Mutations of a minibinder against a Gordonia alpha/beta hydrolase domain-containing protein

The target was an alpha/beta hydrolase domain-containing protein from an unclassified Gordonia, possibly a single domain of it. The site comprised a strand near its C-terminus, the flanking loops, and an adjacent, largely hydrophobic surface of helices and strands.

Target sequence: MGRARFTALPPVSQHTLVGALPGPDLAAAGYTVGEYTAAGTATGRTPDGPAEPAGFATRLLVRRPAEAAAFNGTVVVEWLNVSSGNDAAPEYTYLADELVRSGYAWAGVSAQYAGVHGGGGSVDVGLEANGLVGSKPDRYGSLRHPGDAYCYDLFGAVGAALADPADDSDHPLAGLPVTQILAVGESQSAMAMTTYVNRFAAGHGVFDGYLIHSRARSELP

Starting binder, 64 residues: MEKEIEVFIKRKKNTLEIKIENGDGYVEIYAPHGGYEVLKHLLLFLVMTALDIKLEDLKFKFEE

A model of the two together, with the target as the first chain:
Amino acid sequence: MGRARFTALPPVSQHTLVGALPGPDLAAAGYTVGEYTAAGTATGRTPDGPAEPAGFATRLLVRRPAEAAAFNGTVVVEWLNVSSGNDAAPEYTYLADELVRSGYAWAGVSAQYAGVHGGGGSVDVGLEANGLVGSKPDRYGSLRHPGDAYCYDLFGAVGAALADPADDSDHPLAGLPVTQILAVGESQSAMAMTTYVNRFAAGHGVFDGYLIHSRARSELP
Amino acid sequence: MEKEIEVFIKRKKNTLEIKIENGDGYVEIYAPHGGYEVLKHLLLFLVMTALDIKLEDLKFKFEE
């Protein structure tokens, strides 16, 4: 499992994310926001074992304290939910007030194919399932997800990079002393994270803990 | 929403399985390398926010 590389996308006033609540005023709370391409190489998973390595370039959202003094040391990484056919952050929606009040960093990872390229929505919410690329091709046209056989290694590679900002001033968490990295996900994301915990987490050694928020406790294929 | 929500908690080694009476399944915390107390805290806040209820409206039941 490799480490993702991050490239900042140009600032925008509103990120592409399906949400029920606007959340806290991040600027007023001393938080900064950023959107990044997260790129690397991932090994796929098939029923018959590992698949050939493939390149990926997915989307990462980061919401963090601007100053290290306001940071509590913990990064909460959400496996963004794709049940609608587009990226959503149900965990951030529920947790945002507490995350911001207590100085957490939050990162939303477009871990699944449908979030990037569209299709495969299981819930009709009155929105087209275009994914990032279909919704804003001028901004996201360079993203490439190699398919959901790769999503687990991809998620680990992004987490590994987030856990170690080092002295890289271009890193999304630059200047923050990260001491703990936790993964969270709801519904379909929780099923994917169940597979991750059962089959990848020990080998990757990335996340310290997991909050798996599901309607039913099951794995994804 | 109901005025009183029952939260069933089953503790295992590194795992806390939580079932909410009117919920659709389980919430699980798995923290083999740390973060367990942080995740428990966040889970409580998540439940109150998602169900639009106060702490006093939750009734915790420990299963073994």

In the starting design, the binder's third strand paired with the target through backbone hydrogen bonds from Tyr26, Glu28 and Tyr30 to target Ser214, Ile212 and Tyr210, respectively. A loop led into a helix that lay across target Tyr94, Leu95, Tyr104 and Leu182. All structures and outcomes described here were computational predictions, and none was tested experimentally. Each variant was made from the running best, initially the starting design. Residues belong to the binder unless identified as the target's.

(1) Ala31Met replaced a loop alanine that only grazed target Asp208 and Gly209. This variant was predicted to bind about as tightly as the running best and was not kept. Methionine remained just as peripheral, but the binder shifted. New packing, including Pro32 against target Tyr210, may have offset the loss of hydrogen bonds from His33 and Gly35.

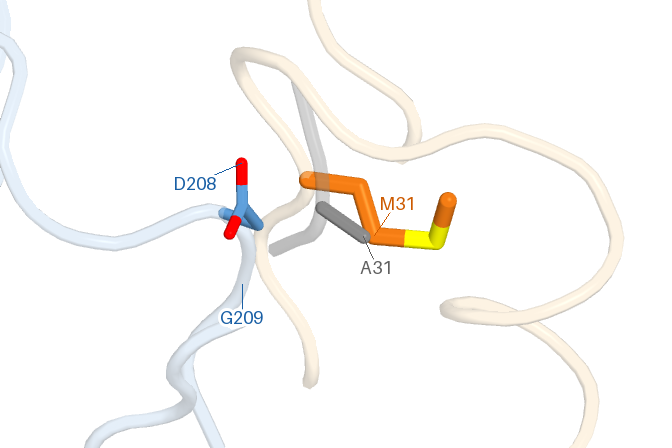
Ala31Met beside target Asp208 and Gly209, with the old side chain in gray, the new one in orange and target residues in blue. Only one of the repeated predictions is pictured each time, with dashes for its possible hydrogen bonds; the text follows the consensus of the predictions, so the two can differ.

(2) Glu28Asn altered a third-strand residue whose backbone was hydrogen-bonded to target Ile212. In this variant the binder's modelled hold on the target was stronger, and it became the running best. Asn28 kept the backbone bond and packed against target Leu220, while Tyr26 reached target Ala216 and Tyr30 reached target Pro221. A shorter, neutral side chain probably sat more comfortably against this partly nonpolar loop.

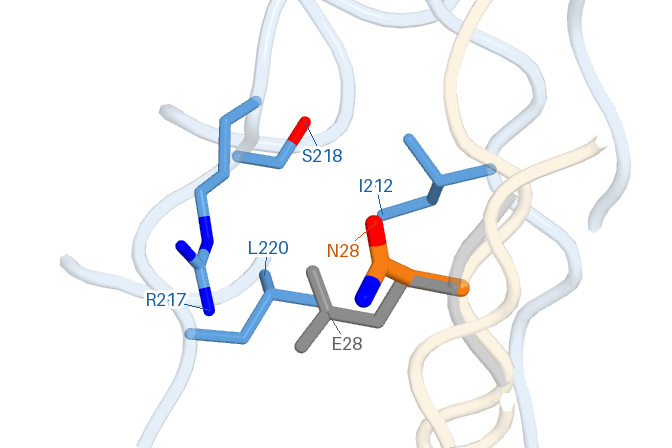
Glu28Asn with target Ile212, Arg217, Ser218 and Leu220.

(3) His41Ala truncated a helix residue that packed against target Glu98 and hydrogen-bonded to it. After this mutation the binder was expected to bind more loosely, so histidine stayed. Ala41 made no lasting contact, and Leu42 lost touch with target Leu99. The likely cause was that a methyl group could neither reach the carboxylate nor donate a hydrogen bond.

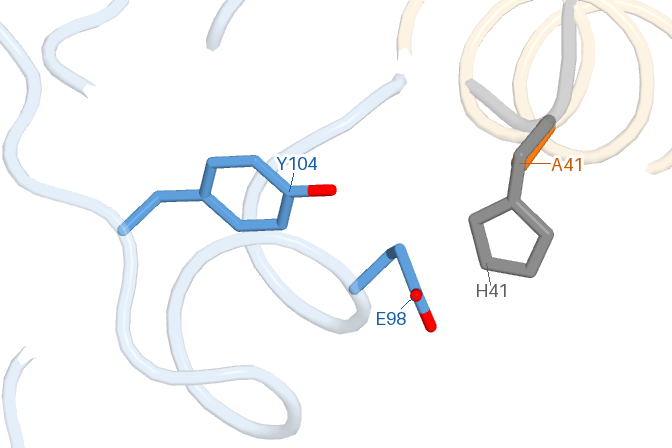
His41Ala with target Glu98 and Tyr104.

(4) Tyr26Val changed a strand residue that paired with the backbone of target Ser214 and rested against target Ala216 and Arg217. Predicted affinity was close to that of the running best, which was retained. Valine lost the arginine contact, kept the others and formed a further backbone hydrogen bond to the serine. Backbone pairing, which suits a beta-branched residue, apparently mattered more here than the ring.

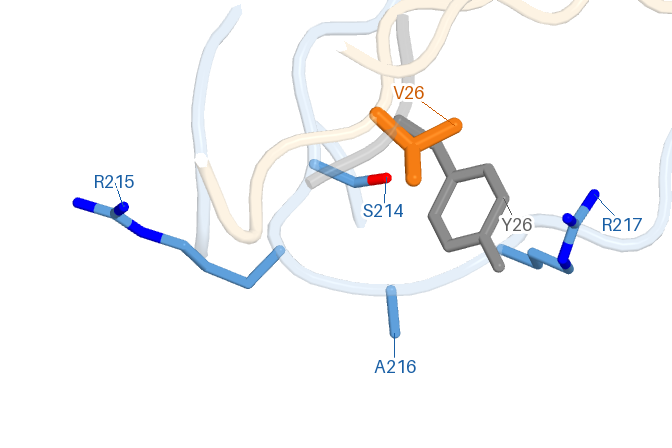
Tyr26Val with target Ser214, Arg215, Ala216 and Arg217.

(5) His33Phe replaced a loop residue that met target Asp208 through both packing and a backbone hydrogen bond. The computed hold on the target was weaker, and the variant was dropped. Phenylalanine preserved both interactions, but Glu17 lost its salt bridge to target Arg217, and Asn28 left target Leu220. A polar ring may be the better neighbour for an aspartate, although the local contacts did not explain the result.

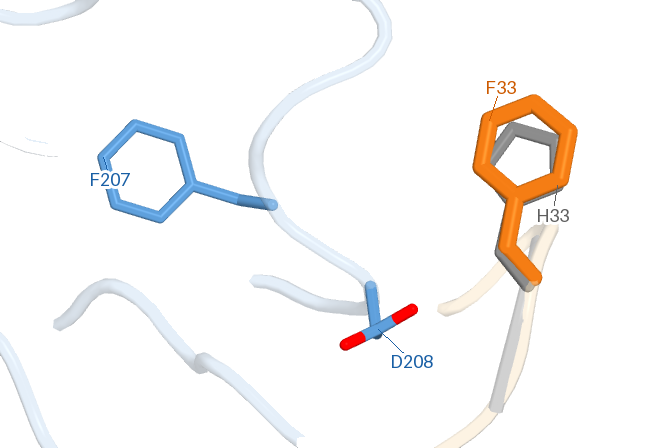
His33Phe with target Phe207 and Asp208.

(6) Pro32Ala removed a loop proline that lightly brushed target Asp208. After the mutation, binding was predicted to be looser, and proline was kept. The binder could not be placed reliably, so no new contacts could be assigned. Proline restricts backbone rotation and may have helped shape the connection between strand and helix.

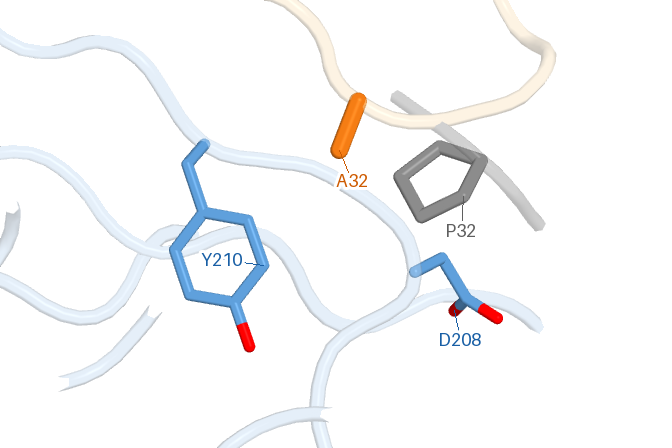
Pro32Ala laid onto the earlier design's pose, with target Asp208 and Tyr210.

(7) Glu17Lys reversed the charge of a second-strand residue that lay against target Arg217 and formed a salt bridge with it. The variant was predicted to bind less tightly than the running best and was set aside. Its position on the target was uncertain. Replacing an attractive charge pair with a repulsive one was a plausible cause.

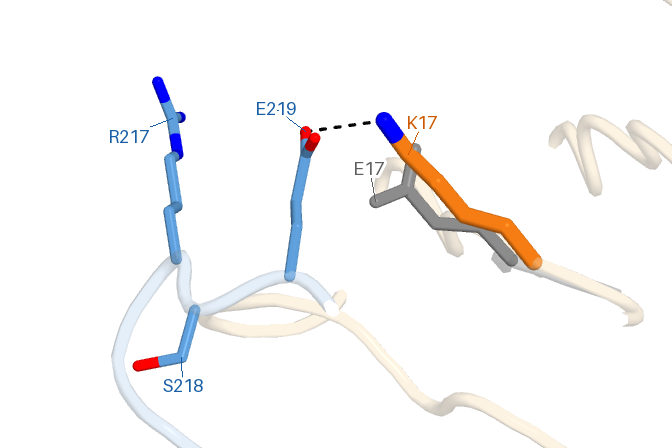
Glu17Lys with target Arg217, Ser218 and Glu219.

(8) Ala31His again replaced the alanine at the margin of target Asp208 and Gly209. Here the modelled hold was weaker, so alanine remained. Histidine scarcely engaged either residue, and the binder moved, gaining a hydrogen bond from His41 to target Tyr104 but losing the Glu17 salt bridge. Together with the methionine variant, this suggested that bulk here repositioned the binder without adding a useful contact of its own.

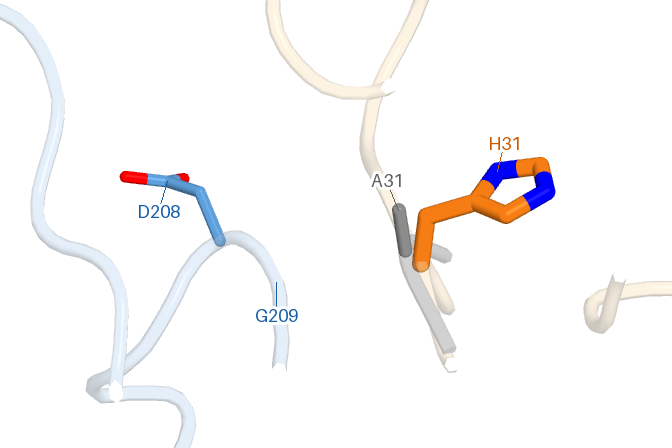
Ala31His with target Asp208 and Gly209.

(9) Phe45Leu exchanged a helix ring that rested on target Glu98 for a branched aliphatic side chain. The binder was then expected to bind more loosely, and the mutation was not adopted. Leu45 packed instead against target Leu95 and Tyr104 in a shifted pose, while Glu17 and Asn28 lost their contacts with target Arg217 and Leu220. Settling leucine into the hydrophobic surface may have drawn the binder away from the target's C-terminal loop.

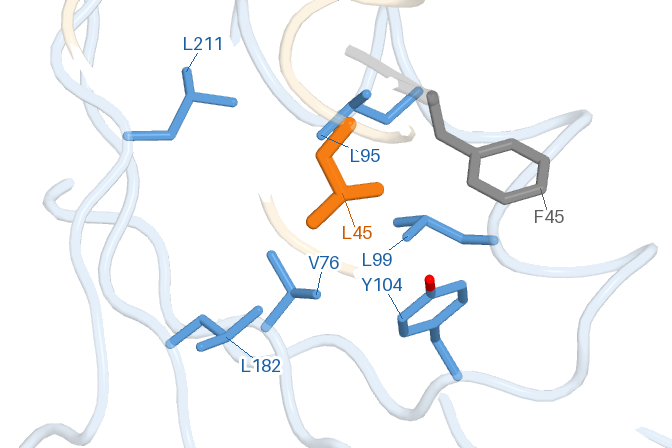
Phe45Leu, with the old binder laid onto the new pose, among target residues including Leu95, Leu99 and Tyr104.

(10) Pro32Lys put a flexible, positive residue in place of the proline that skirted target Asp208. Predicted affinity fell below that of the running best, which stood. Lys32 packed against the aspartate and formed a backbone hydrogen bond with it, but the Glu17 salt bridge and the contact of Tyr26 with target Ala216 disappeared. As with alanine, losing proline's constraint on the loop was a possible explanation.

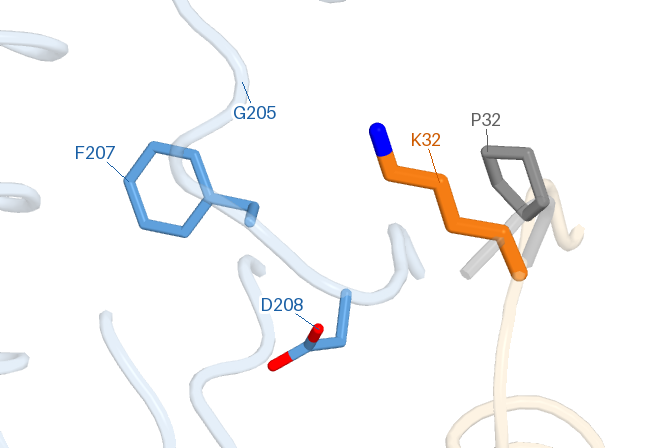
Pro32Lys with target Gly205, Phe207 and Asp208.

(11) Phe45His substituted an imidazole for the phenyl ring lying on target Glu98. In this variant the computed hold was stronger, and it became the running best, carrying Glu28Asn/Phe45His. His45 packed against the same glutamate, and contacts elsewhere were unchanged. Unlike leucine, histidine preserved a flat ring, and its polarity probably suited the acidic neighbour, though no new hydrogen bond appeared.

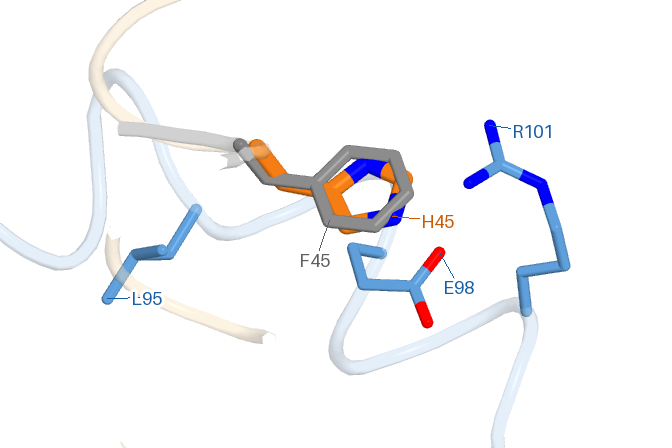
Phe45His with target Leu95, Glu98 and Arg101.

(12) Val27Ile enlarged a strand residue seated against target Leu211 and His213. The binder was expected to bind much as before, and valine was retained. Isoleucine touched the same residues, while Thr15 lost a contact with target Leu220. The position seemed to accommodate either beta-branched side chain, with no benefit from the extra carbon.

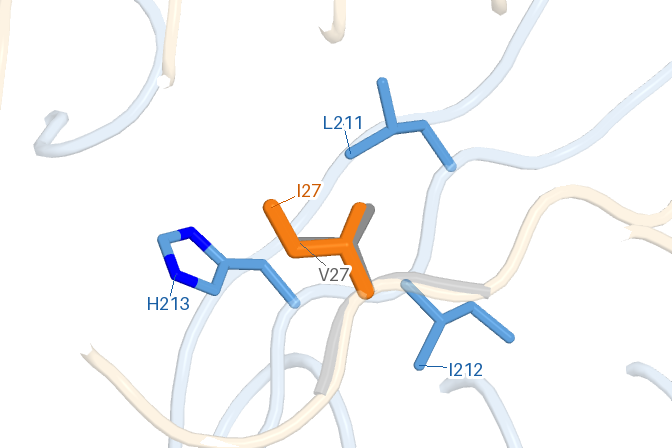
Val27Ile with target Leu211, Ile212 and His213.

(13) Gly34Lys added a long side chain to a loop position in faint contact with target Gln180, Leu182, Asp208 and Gly209. This variant was predicted to bind far less tightly than the running best and was discarded. Lys34 hydrogen-bonded to the backbone of target Thr179 and packed against target Gln180 and Asp208, but Thr15 and Glu17 lost their contacts with the target's C-terminal loop. The binder's loop probably depended on glycine's small size or backbone freedom.

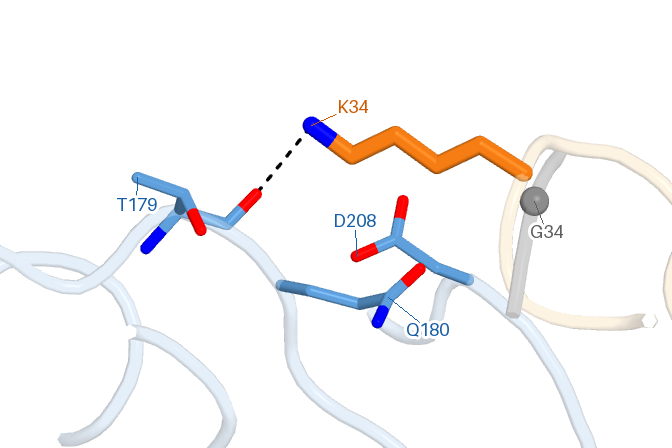
Gly34Lys with target Thr179, Gln180 and Asp208.

(14) Leu43Ala shortened a helix residue that only just reached target Leu211. The modelled hold was essentially unchanged, and the running best stayed. Alanine was similarly marginal, suggesting that this side chain contributed little to the interface. Leu46 gained contact with target His213, while the Glu17 salt bridge was lost, so that loss did not always accompany a poorer prediction.

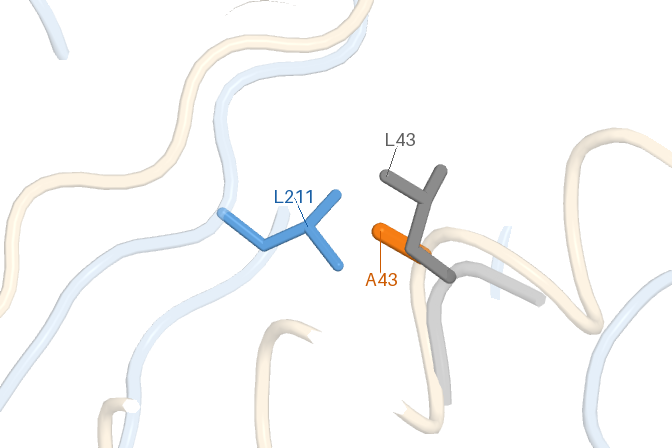
Leu43Ala with target Leu211.

(15) Glu17Arg replaced the glutamate that formed the salt bridge with target Arg217. After this mutation, looser binding was predicted, and glutamate was kept. Arg17 found no stable partner, and Thr15, Tyr26 and Tyr30 each lost packing against the target's C-terminal loop. As with lysine, lost attraction and possible repulsion offered an explanation.

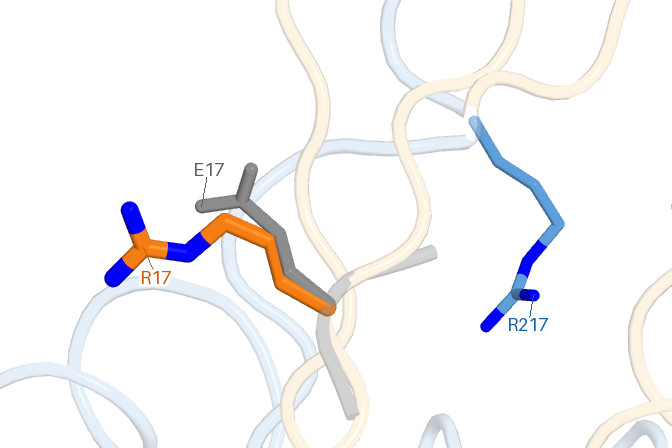
Glu17Arg with target Arg217.

(16) Leu39His changed a helix residue nestled against target Leu182, Gly209, Tyr210 and Leu211. The variant's predicted affinity was far below that of the running best, and it was rejected. No dependable arrangement of the complex emerged. A polar ring was probably ill suited to this hydrophobic patch, where it would shed water with few hydrogen-bond partners in return.

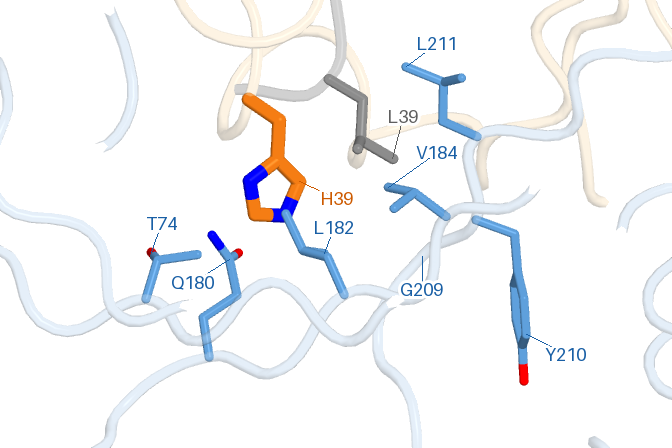
Leu39His laid onto the earlier design's pose, among target residues including Leu182, Val184, Gly209, Tyr210 and Leu211.

(17) Glu17Thr exchanged the salt-bridge partner of target Arg217 for a short, neutral residue. The computed hold was weaker, leaving the running best in place. Thr17 made no persistent contact, and Tyr26, Val27 and Tyr30 lost some packing, although Leu43 and Leu46 gained some. Because threonine is uncharged, the absence of glutamate seemed a better common explanation for the position 17 results than repulsion alone.

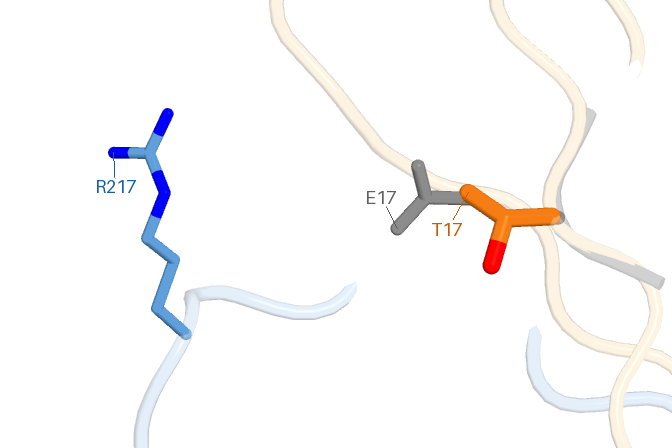
Glu17Thr with target Arg217.

(18) Asp24Gly removed a third-strand side chain that had formed a salt bridge with target Arg215 in the starting design but now merely skimmed target His213 and Ser214. After this mutation the binder was expected to bind more tightly, and it became the running best. The Gly24 backbone hydrogen-bonded to target His213, and Asn28 to the backbone of target Ser218. Tyr26 and Tyr30 gained packing against target Arg215 and Leu220, respectively, while Glu17 stopped packing against target Arg217. Glycine may have let the strand settle closer to the target.

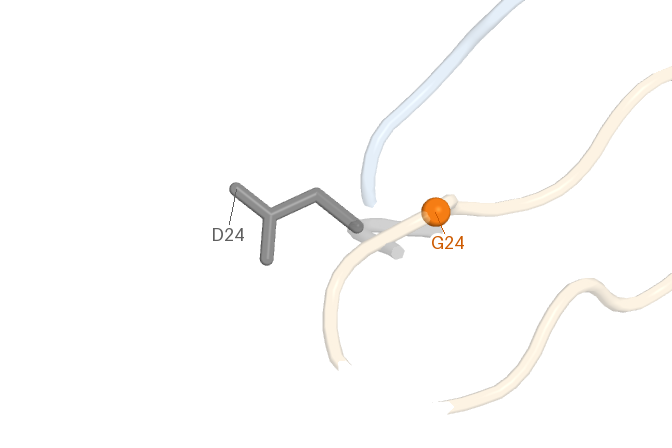
Asp24Gly, with no target residue close enough to be drawn.

The best design overall was Asp24Gly/Glu28Asn/Phe45His. It was predicted to bind far better than the starting design, and its interface was modelled with confidence.

Final binder sequence: MEKEIEVFIKRKKNTLEIKIENGGGYVNIYAPHGGYEVLKHLLLHLVMTALDIKLEDLKFKFEE

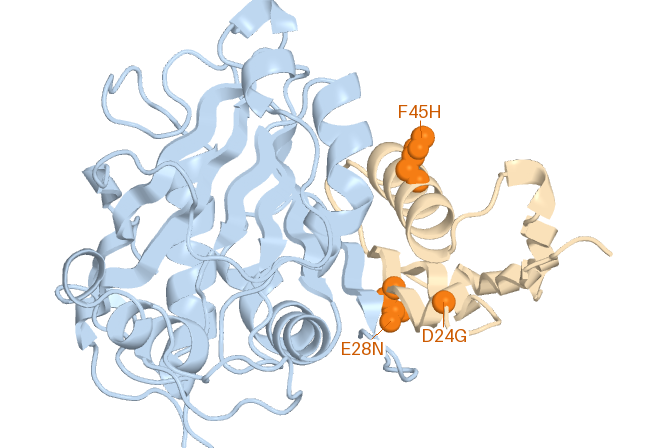
The whole final complex, with the target in pale blue, the binder in pale orange and the side chains that differ from the start as orange spheres.

The predictions favored a binder that paired a strand with target residues 210 to 214 and covered the adjoining surface with a helix. Positions 26, 28 and 30 supplied the backbone pairing, with Tyr30 also packed against target Val197, Tyr210 and Leu220. Glycine at 24 and neutral asparagine at 28 were preferred to the original acids, whereas 26 accepted tyrosine or valine and 27 valine or isoleucine. On the helix, hydrophobic Leu39 appeared especially important. Val38, Leu42, Leu46, Thr49 and Ala50 extended the packing but were never varied. Facing target Glu98, the models preferred polar rings, with histidine at both 41 and 45.

The predictions also favored keeping Ala31, Pro32, His33 and especially Gly34 in the connecting loop, where even substitutions that added contacts fared worse. Glutamate was the preferred residue at 17, near target Arg217, although it was not among the final design's main contacts. The changes to avoid were a positive or short neutral residue at 17, a long side chain at 34, a polar ring at 39, truncation at 41 and leucine at 45.